Antibody recognition of a DUF5615 domain-containing protein

The target is a DUF5615 domain-containing protein from Desulfuromonadales: MKPASKVLTDENVSPRVVAFLRSSGFDVYDIKEQGLFGLADREVLALAQTEQRFVITHDADFGMLAINQGMPFTAIIYIRLRNLSPAAVINVINRFLQTEVDIATGMLVVIEEDRIRVRTL

The starting antibody Fv, numbered sequentially along each chain, is: VH: EVKLEESGGGLVQPGGSMKLSCVASGFTSDNVTVNWVRQSPEKGLEWVAEIFLLTNNDVTYYAESVKGRFTISSDKSKRSVYLQMNNLRAEDTGIYFCSLLDDEFLYWGQGTLVTVSS VL: QAVVTQESALTTSPGETVTLTCRSSTGAIKTTDNVNWVQEKPDHLFTGLIGGTTKRFPGVPARFSGSLIGDKAALTITGAQTDDEAIYFCALDTIDPWVFGGGTKLTVL

In silico complex, binder last:
Amino acid sequence: MKPASKVLTDENVSPRVVAFLRSSGFDVYDIKEQGLFGLADREVLALAQTEQRFVITHDADFGMLAINQGMPFTAIIYIRLRNLSPAAVINVINRFLQTEVDIATGMLVVIEEDRIRVRTL
Amino acid sequence: EVKLEESGGGLVQPGGSMKLSCVASGFTSDNVTVNWVRQSPEKGLEWVAEIFLLTNNDVTYYAESVKGRFTISSDKSKRSVYLQMNNLRAEDTGIYFCSLLDDEFLYWGQGTLVTVSS
Amino acid sequence: QAVVTQESALTTSPGETVTLTCRSSTGAIKTTDNVNWVQEKPDHLFTGLIGGTTKRFPGVPARFSGSLIGDKAALTITGAQTDDEAIYFCALDTIDPWVFGGGTKLTVL
């Protein structure tokens, strides 16, 4: 994943994770910082597409919107962990950043404790 | 066994500065989080700052009450974490603990007393 | 910001089972949250008991257990001992910074 990628962090992503992403060189648009609480998931996904940003979320519904309803999207990074403490989330993202995976439009990336799954839609 | 040893506390005047140190050993995770937590009679336990110790870049985060005045840092070669406290106020008085999150377990040091008094 | 609430004081007797609770103002404590229970003894000696909501620290006696009960986290001491008299804090690592409860003073008579 390239530094300086444009991402959108969903309202369920900790400000501490947002700080980590910025320190790693990402251009982060955070839903919470914009005061956009309570947007429906399809509205968040549409905003990310308009902004040409990868969505980072703990919510499986974004994948469902992309797969089952065919909504246009840039890319979705779905972080699915048993423990969602900021330390655990930062740890798995940091490991993902050390991989050679290059995120492109149409990708759904699922990050778990022990594996990274990539699906091109 | 995780061991944490704090030092550097003492008496300081308002507006003064102080640097706390924490030497940490015995943790098993490759990436750990170190926190400073303070205890006072009026506020109880209060989280102050954290540093995520990553292999290539440390990430810091601060409580609003200390942002801009306190700086958390590390020296991995000395297994140490520091808290530089500037422009100290009476409400910063308390016992400062170094705490380390190794996986899901938050370990505690013995604490060091900081007294801000004229 | 989140507020974590605990009982201010509880009294028990040796051999009894006692349960301390921890409630978050932001909603139910979930299985994906990380709750720690910490024991404080004089003079400001903090000892971790439970991490990851249910997991004992190495060396912690089996009489200490952590769980979720309804919307709350709980610390249960099964067969309390006189040296369990202490202050018990819950710590919750949420989306916000670490939040600590006010502590429960447990008296064992």
């Amino acid at each position: 994943m390239k530094p300086a990628s444009k991402v959108l962090t969903d309202e369920n992503v900790s400000p501490r994770v947002v700080a980590f992403l910025r320190s790693s060189g990402f251009d982060v648009y955070d839903i919470k910082e914009q005061g956009l609480f309570g947007l429906a998931d399809r509205e968040v996904l549409a905003l990310a597409q308009t902004e040409q940003r990868f969505v980072i979320t703990h919510d499986a519904d974004f994948g469902m919107l992309a797969i089952n309803q065919g909504m246009p999207f840039t890319a979705i990074i779905y972080i699915r962990l048993r423990n969602l403490s900021p330390a655990a989330v930062i740890n798995v993202i940091n490991r993902f950043l050390q991989t050679e995976v290059d995120i492109a439009t149409g990708m759904l990336v699922v990050i778990e404790e022990d594996r990274i799954r990539v699906r091109t839609l | 066994e995780v061991k944490l040893e704090e030092s550097g506390g003492g008496l300081v005047q308002p507006g003064g500065s102080m640097k706390l140190s924490c030497v940490a050993s015995g943790f098993t995770s490759d990436n750990v989080t170190v926190n400073w937590v303070r205890q006072s009679p009026e506020k109880g336990l209060e989280w102050v700052a954290e540093i995520f110790l990553l292999t290539n870049n440390d990430v810091t985060y601060y409580a609003e009450s200390v942002k801009g005045r306190f700086t958390i840092s590390s020296d991995k070669s000395k297994r140490s974490v520091y808290l530089q406290m500037n422009n100290l106020r009476a409400e910063d008085t308390g016992i400062y603990f170094c705490s380390l999150l190794d996986d899901e377990f938050l370990y505690w040091g013995q604490g060091t007393l900081v007294t801000v008094s004229s | 910001q989140a507020v974590v609430t605990q009982e201010s004081a509880l009294t028990t007797s040796p051999g009894e089972t006692v349960t301390l609770t921890c409630r978050s103002s932001t909603g139910a404590i979930k299985t994906t949250d990380n709750v720690n229970w910490v024991q404080e003894k004089p003079d400001h000696l903090f000892t971790g008991l439970i991490g990851g909501t249910t997991k004992r620290f190495p060396g912690v006696p089996a009489r200490f257990s952590g769980s979720l009960i309804g919307d709350k986290a709980a610390l249960t001491i099964t067969g309390a001992q006189t040296d369990d008299e202490a202050i018990y804090f819950c710590a919750l690592d949420t989306i916000d910074p670490w939040v600590f409860g006010g502590g429960t003073k447990l008296t064992v008579l």

All structures and changes in binding described here are computed predictions rather than measurements.

The first mutant combines heavy-chain V59I and L101Y with light-chain N34T. V59 rests against target F20, while L101 grazes target A87 and N34 grazes target N83 and S85. Predicted binding is sharply reduced, and the starting design remains the incumbent. No reliable complex emerges, so crowding by the larger heavy-chain residues is only a possibility.

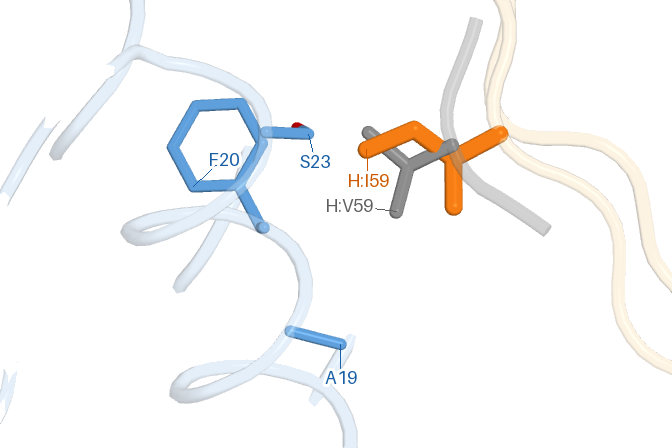
Heavy-chain V59I beside target A19, F20 and S23, with the old side chain gray, the new one orange and target residues blue. Dashes in these pictures mark polar contacts in a single prediction; some don't hold up in repeat predictions, and the text doesn't count them.

Heavy-chain L101R comes next, with light-chain T31I and D93S. L101 and T31 lie at the fringe, near target A87 and R82 respectively, whereas D93 forms a salt bridge with target R16. The result is a large reduction in predicted binding. The pose is uncertain, but serine cannot supply the negative charge that paired with the arginine.

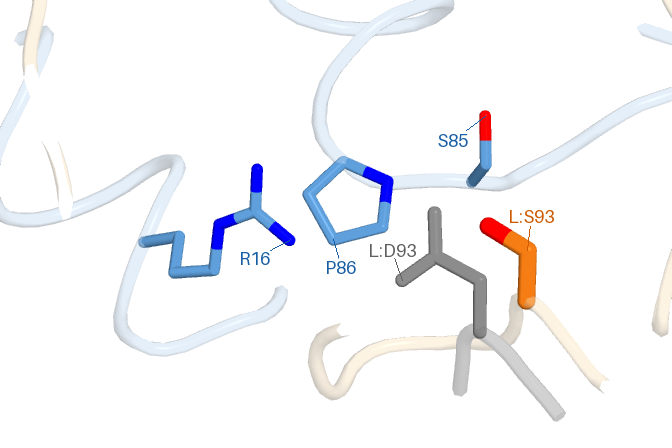
Light-chain D93S with target R16, S85 and P86.

Heavy-chain F52L is joined by light-chain T31W and N34S. The F52 ring lies against target P86, A87 and I90, and the other two residues make only glancing contact. Predicted binding is again greatly reduced, with no dependable pose. Leucine may cover this nonpolar patch less well than a flat ring, though the bulky tryptophan could also interfere.

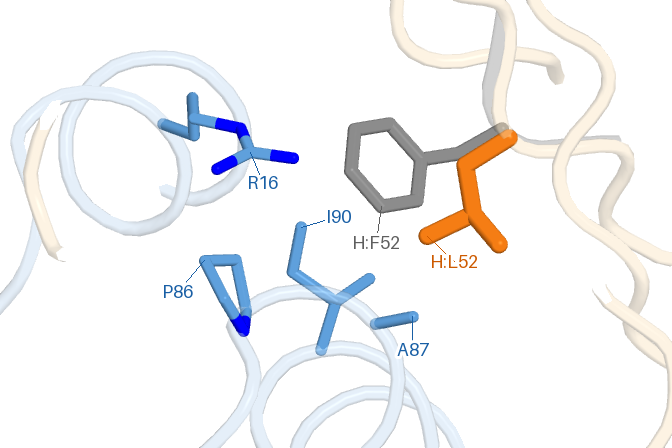
Heavy-chain F52L, overlaid on the incumbent's pose, with target P86, A87 and I90.

Another mutant makes the light-chain substitutions N34G, D93S and W98Y. N34 brushes target N83 and S85, and W98 brushes target R16, the salt-bridge partner of D93. Together they reduce predicted binding severely. The model cannot place the antibody with confidence, and the missing carboxylate is again a plausible cause.

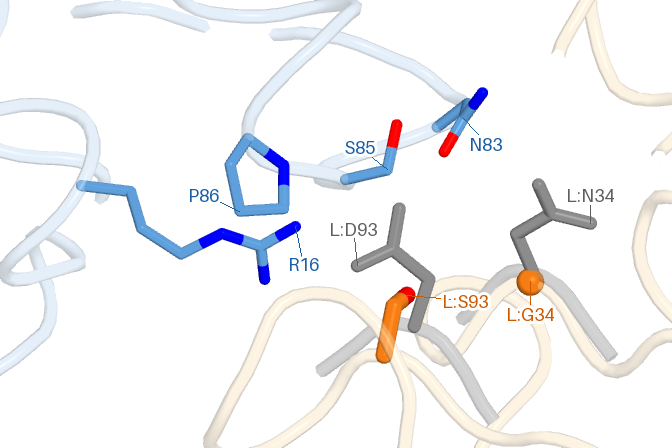
Light-chain D93S and N34G, overlaid on the incumbent's pose, with target R16, N83, S85 and P86.

Heavy-chain T33I and L54E accompany light-chain D93N. T33 only skims target A87, L54 nestles against target F20 and I90, and D93 pairs with target R16. Predicted binding is much reduced and the pose is unresolved. Glutamate would bring charge to a hydrophobic surface, while asparagine keeps the shape of aspartate without its charge; either could be costly.

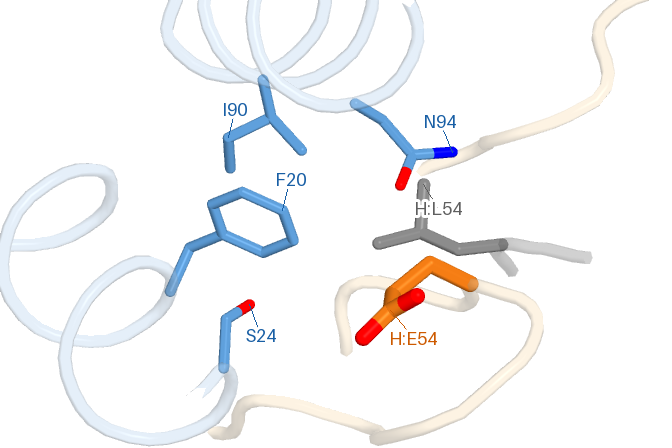
Heavy-chain L54E with target F20, S24, I90 and N94.

Light-chain D93N is then combined with heavy-chain L54F and L101H, which replace the leucine against target F20 and I90 and the one near target A87. This mutant shows strongly reduced predicted binding and no trustworthy pose. Phenylalanine keeps position 54 nonpolar, but its fit cannot be judged apart from the other substitutions, one of which removes a charge partner of target R16.

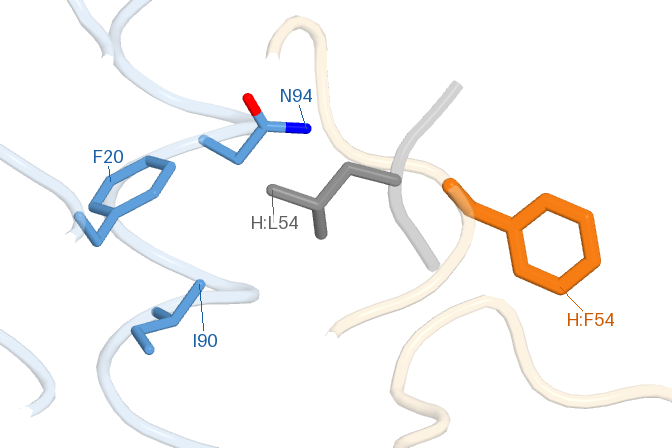
Heavy-chain L54F, overlaid on the incumbent's pose, with target F20, I90 and N94.

Heavy-chain E50Y and V59G are paired with light-chain T94S. E50 makes its own salt bridge to target R16, V59 touches target F20, and T94 hydrogen-bonds to R16 through its backbone. Predicted binding is reduced by a wide margin, leaving no credible pose. Serine retains the backbone groups, so the loss of the heavy-chain acid and of the valine side chain seem likelier causes.

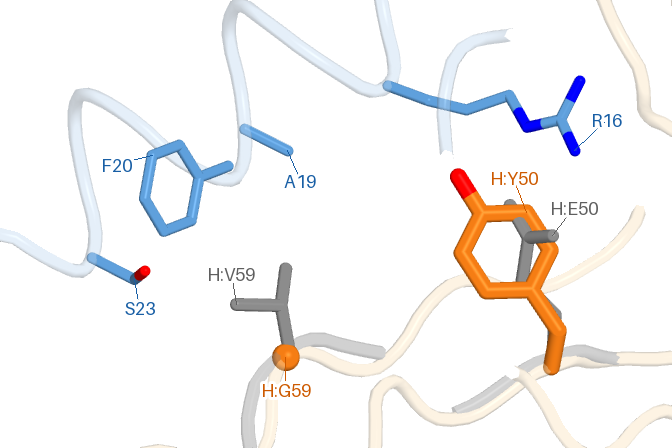
Heavy-chain E50Y and V59G, overlaid on the incumbent's pose, with target R16, A19, F20 and S23.

The next substitutions are heavy-chain N57I and light-chain F57L and I95P. N57 hydrogen-bonds to target S23, including its backbone, and F57 has no steady target contact. I95 touches target N12 and S14, with a backbone hydrogen bond to the latter. Predicted binding is improved, and this mutant becomes the incumbent, carrying all three substitutions forward. Heavy-chain I57 trades the hydrogen bonds for close packing against S23, and light-chain L57 stays clear of the target. P95 gives up N12 but keeps both interactions with S14. Proline may steady the CDR-L3 loop in a suitable shape, although its share of the gain cannot be separated.

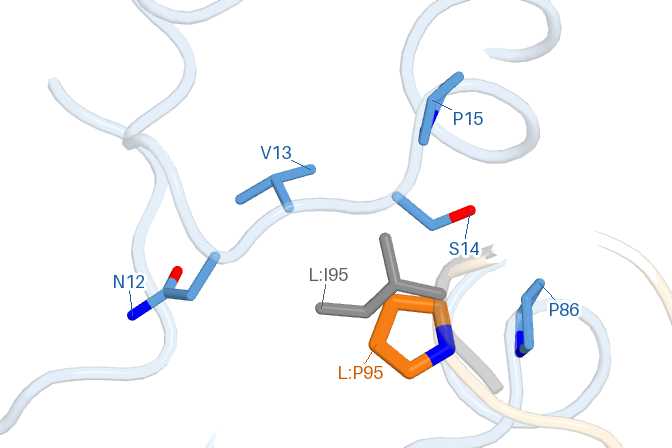
Light-chain I95P with target N12, S14, P15 and P86.

On this background, heavy-chain F52V and I57L are tested with light-chain D93Y. F52 covers target A87 and I90, I57 meets target S23, and D93 rests on target S85 while pairing with R16. Predicted binding is reduced. V52 reaches A87 but not I90, L57 leaves S23 and only grazes target N94, and Y93 lies against target S85 and P86 without a salt bridge. New contacts elsewhere, including heavy-chain L54 with target N91, apparently do not repay these losses.

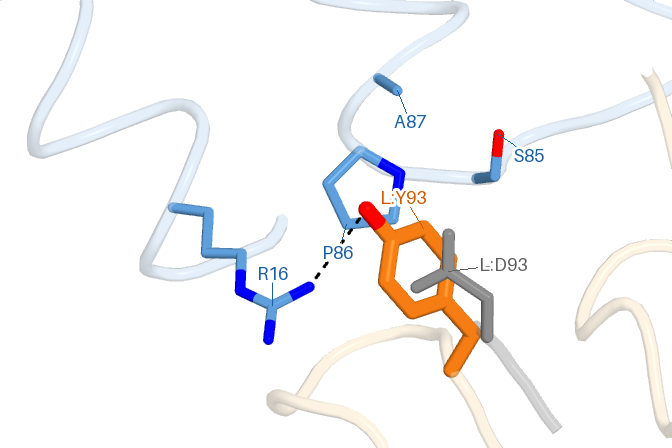
Light-chain D93Y with target R16, S85, P86 and A87.

Light-chain T32K, N34F and D96N follow. T32 fits against target R82 and L84, sharing a backbone-to-backbone hydrogen bond with L84. N34 skims the same target loop, and the D96 backbone bonds to target R16. A large reduction in predicted binding results, with no reliable pose. Longer side chains may prevent the close approach that backbone pairing needs, and lysine would put positive charge near R82.

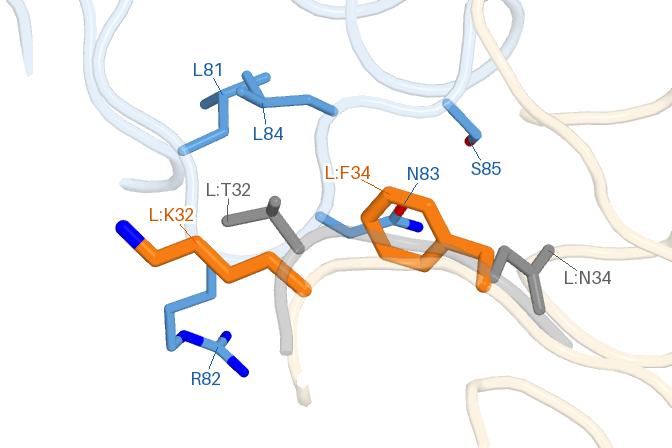
Light-chain T32K and N34F, overlaid on the incumbent's pose, with target R82, N83, L84 and S85.

Heavy-chain F52I and N56M come with light-chain P95G. F52 contacts target A87 and I90, N56 hydrogen-bonds to target N94 and Q98, and P95 sits against target S14. Here predicted binding is reduced. I52 keeps both partners, but M56 loses the hydrogen bonds, and G95 holds S14 through its backbone alone. Heavy-chain L54 and I57 also slip off target I90 and S23. Lost polar contacts and a more flexible loop could both contribute.

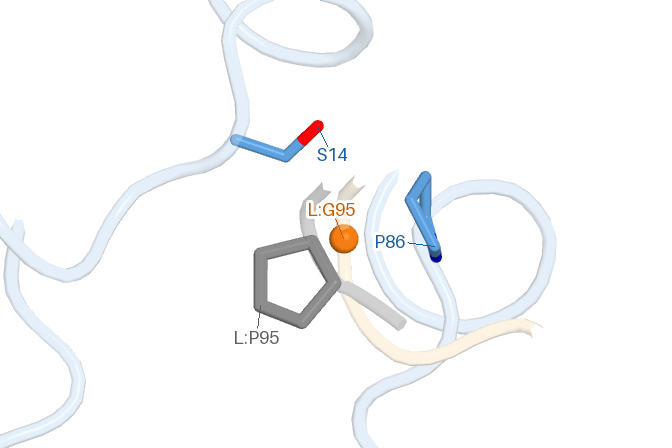
Light-chain P95G with target S14 and P86.

Heavy-chain T55V is combined with light-chain T32Q and D93E. T55 hydrogen-bonds to target Q98, T32 pairs with the backbone of target L84, and D93 bridges to target R16. Predicted binding is heavily reduced, and no convincing complex forms. Glutamate preserves the charge, so length may also matter at position 93, but the missing hydroxyl at 55 or the longer residue at 32 could equally be responsible.

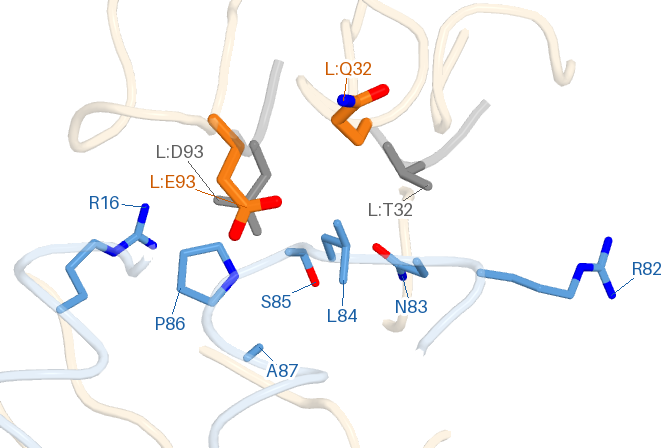
Light-chain D93E and T32Q with target R16, R82, L84 and S85.

Heavy-chain N31Y and F52Y are tried alongside light-chain D93S. N31 lightly contacts target N91, F52 covers target A87 and I90, and D93 pairs with target R16. The combination greatly reduces predicted binding and leaves the pose in doubt. Serine again removes the carboxylate, which obscures whether the nonpolar patch tolerates a tyrosine hydroxyl.

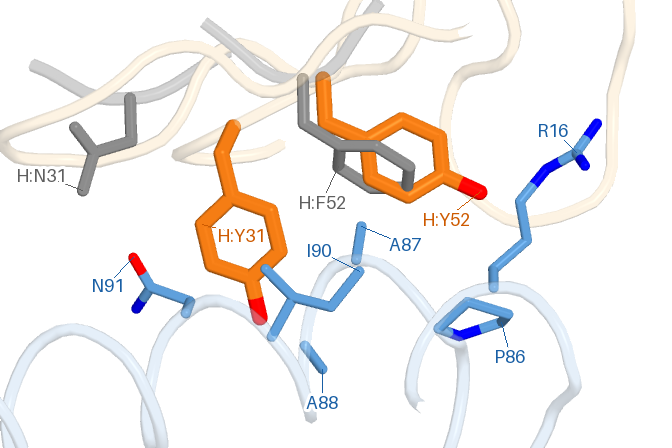
Heavy-chain F52Y and N31Y with target P86, A87, I90 and N91.

Light-chain T31S, D33H and P97E make up the next mutant. T31 grazes target R82, D33 has no steady partner on the target, and P97 grazes target R16. Predicted binding is improved, and all three pass into the new incumbent. The new residues are just as peripheral as the old, and E97 forms no salt bridge with R16. Heavy-chain Y61 gains contact with target A19, while light-chain T32 loses R82 and D96 loses its backbone bond to R16. These contacts do not explain the improvement.

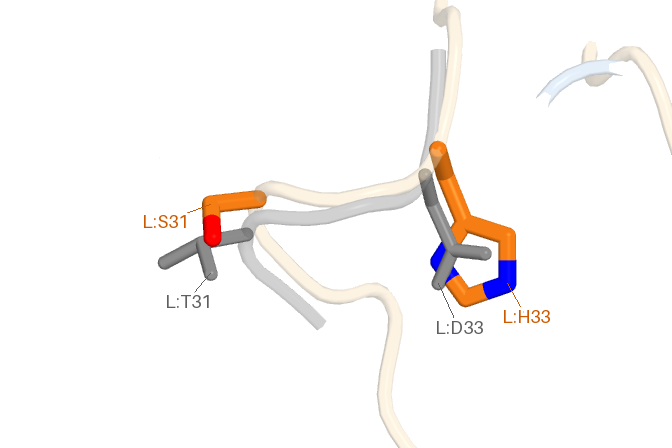
Light-chain T31S and D33H, with no target residue close enough to be drawn.

Heavy-chain T33Y and E50D are then introduced with light-chain S31Q. T33 and S31 brush target A87 and R82 respectively, and E50 forms a salt bridge with target R16. Predicted binding is markedly reduced, even though D50 keeps the bridge and Y33 adds packing and a hydrogen bond to R16. Q31 remains peripheral. Heavy-chain N56 loses its bond to target N94, V59 shifts from target S23 to A19, and Y61 leaves A19. The larger ring and shorter acid may secure the arginine at the expense of the surrounding fit.

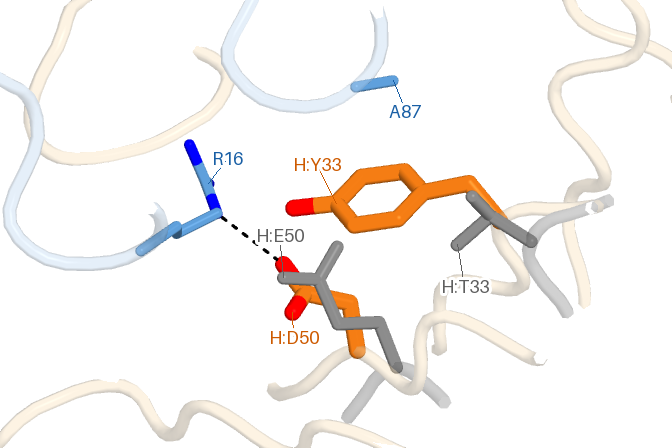
Heavy-chain T33Y and E50D with target R16 and A87.

Heavy-chain N31R and E104L accompany light-chain P95V. N31 skims target N91 and N94, E104 hydrogen-bonds to target N83, and P95 engages target S14. The reduction in predicted binding is large. R31 lies against N91 but brings its charge close to target R95, and L104 cannot keep the hydrogen bond. V95 preserves both S14 interactions, so charge repulsion and the lost polar contact are the more evident explanations.

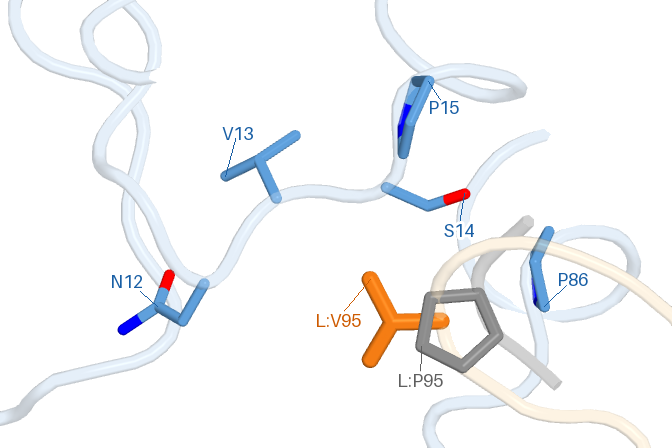
Light-chain P95V with target N12, S14, P15 and P86.

Heavy-chain T33D is combined with light-chain D93Y and D96P. T33 grazes target A87, D93 bridges to target R16, and D96 lightly touches target P15 and R16. Predicted binding is steeply reduced. The antibody adopts a different pose, in which D33 forms a salt bridge with R16, Y93 lies against that arginine and hydrogen-bonds to it, and P96 brushes target A19. An acid supplied from another position apparently does not make up for the original arrangement.

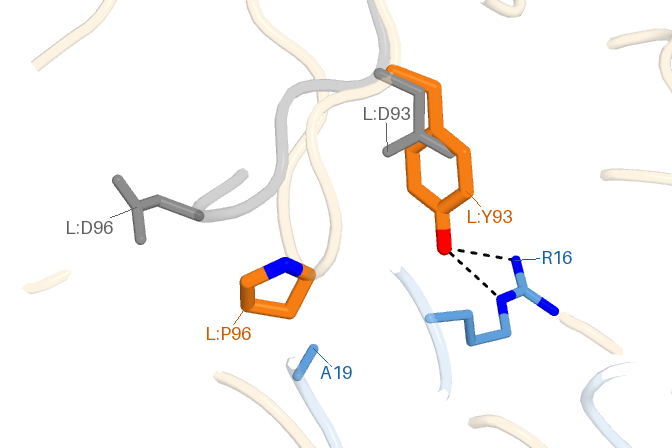
Light-chain D93Y and D96P, with the incumbent overlaid on the new pose, beside target R16 and A19.

The best design overall carries heavy-chain N57I and light-chain T31S, D33H, F57L, I95P and P97E. Its predicted binding is greatly improved over the start, and its interface is modelled with confidence.

Its sequence is: VH: EVKLEESGGGLVQPGGSMKLSCVASGFTSDNVTVNWVRQSPEKGLEWVAEIFLLTNIDVTYYAESVKGRFTISSDKSKRSVYLQMNNLRAEDTGIYFCSLLDDEFLYWGQGTLVTVSS VL: QAVVTQESALTTSPGETVTLTCRSSTGAIKSTHNVNWVQEKPDHLFTGLIGGTTKRLPGVPARFSGSLIGDKAALTITGAQTDDEAIYFCALDTPDEWVFGGGTKLTVL

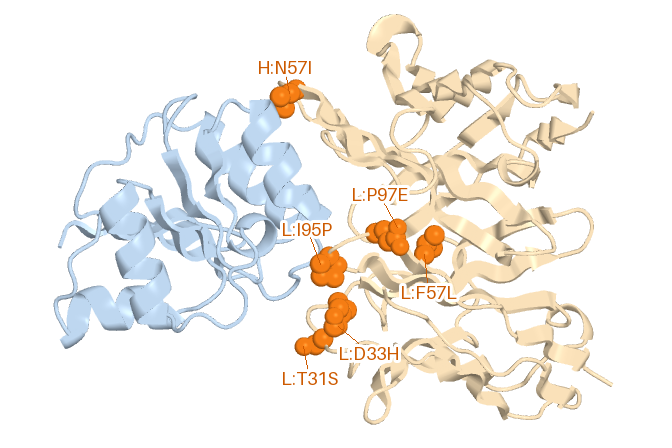
The final complex, with the target pale blue, the antibody pale orange and side chains that differ from the start as orange spheres.

The predictions favor a binder that holds target R16 between two acids, heavy-chain E50 and light-chain D93, supported by the light-chain T94 backbone. Every mutant that replaces either acid has reduced predicted binding, even when the charge is kept, although none changes that position alone.

On the target's helices, the predictions favor nonpolar and aromatic heavy-chain residues: F52 against A87 and I90, L54 against F20 and I90, I57 against S23, V59 against F20 and S23, and Y61 against P15, R16 and A19. At the edges they favor hydrogen-bonding side chains, with heavy-chain N56 and E104 meeting target N94 and N83. Compact light-chain residues suit the target's loops, where T32 pairs with the backbone of L84 and P95 fits against S14.

The predictions argue against charge on the hydrophobic patch, positive residues near target R82 or R95, bulk at light-chain 32 and 34, and nonpolar replacements for the edge hydrogen bonds. Since the substitutions all come in groups, each preference is an inference. Both gains in predicted binding come from mutants that leave the acid pair and heavy-chain F52, L54 and V59 in place.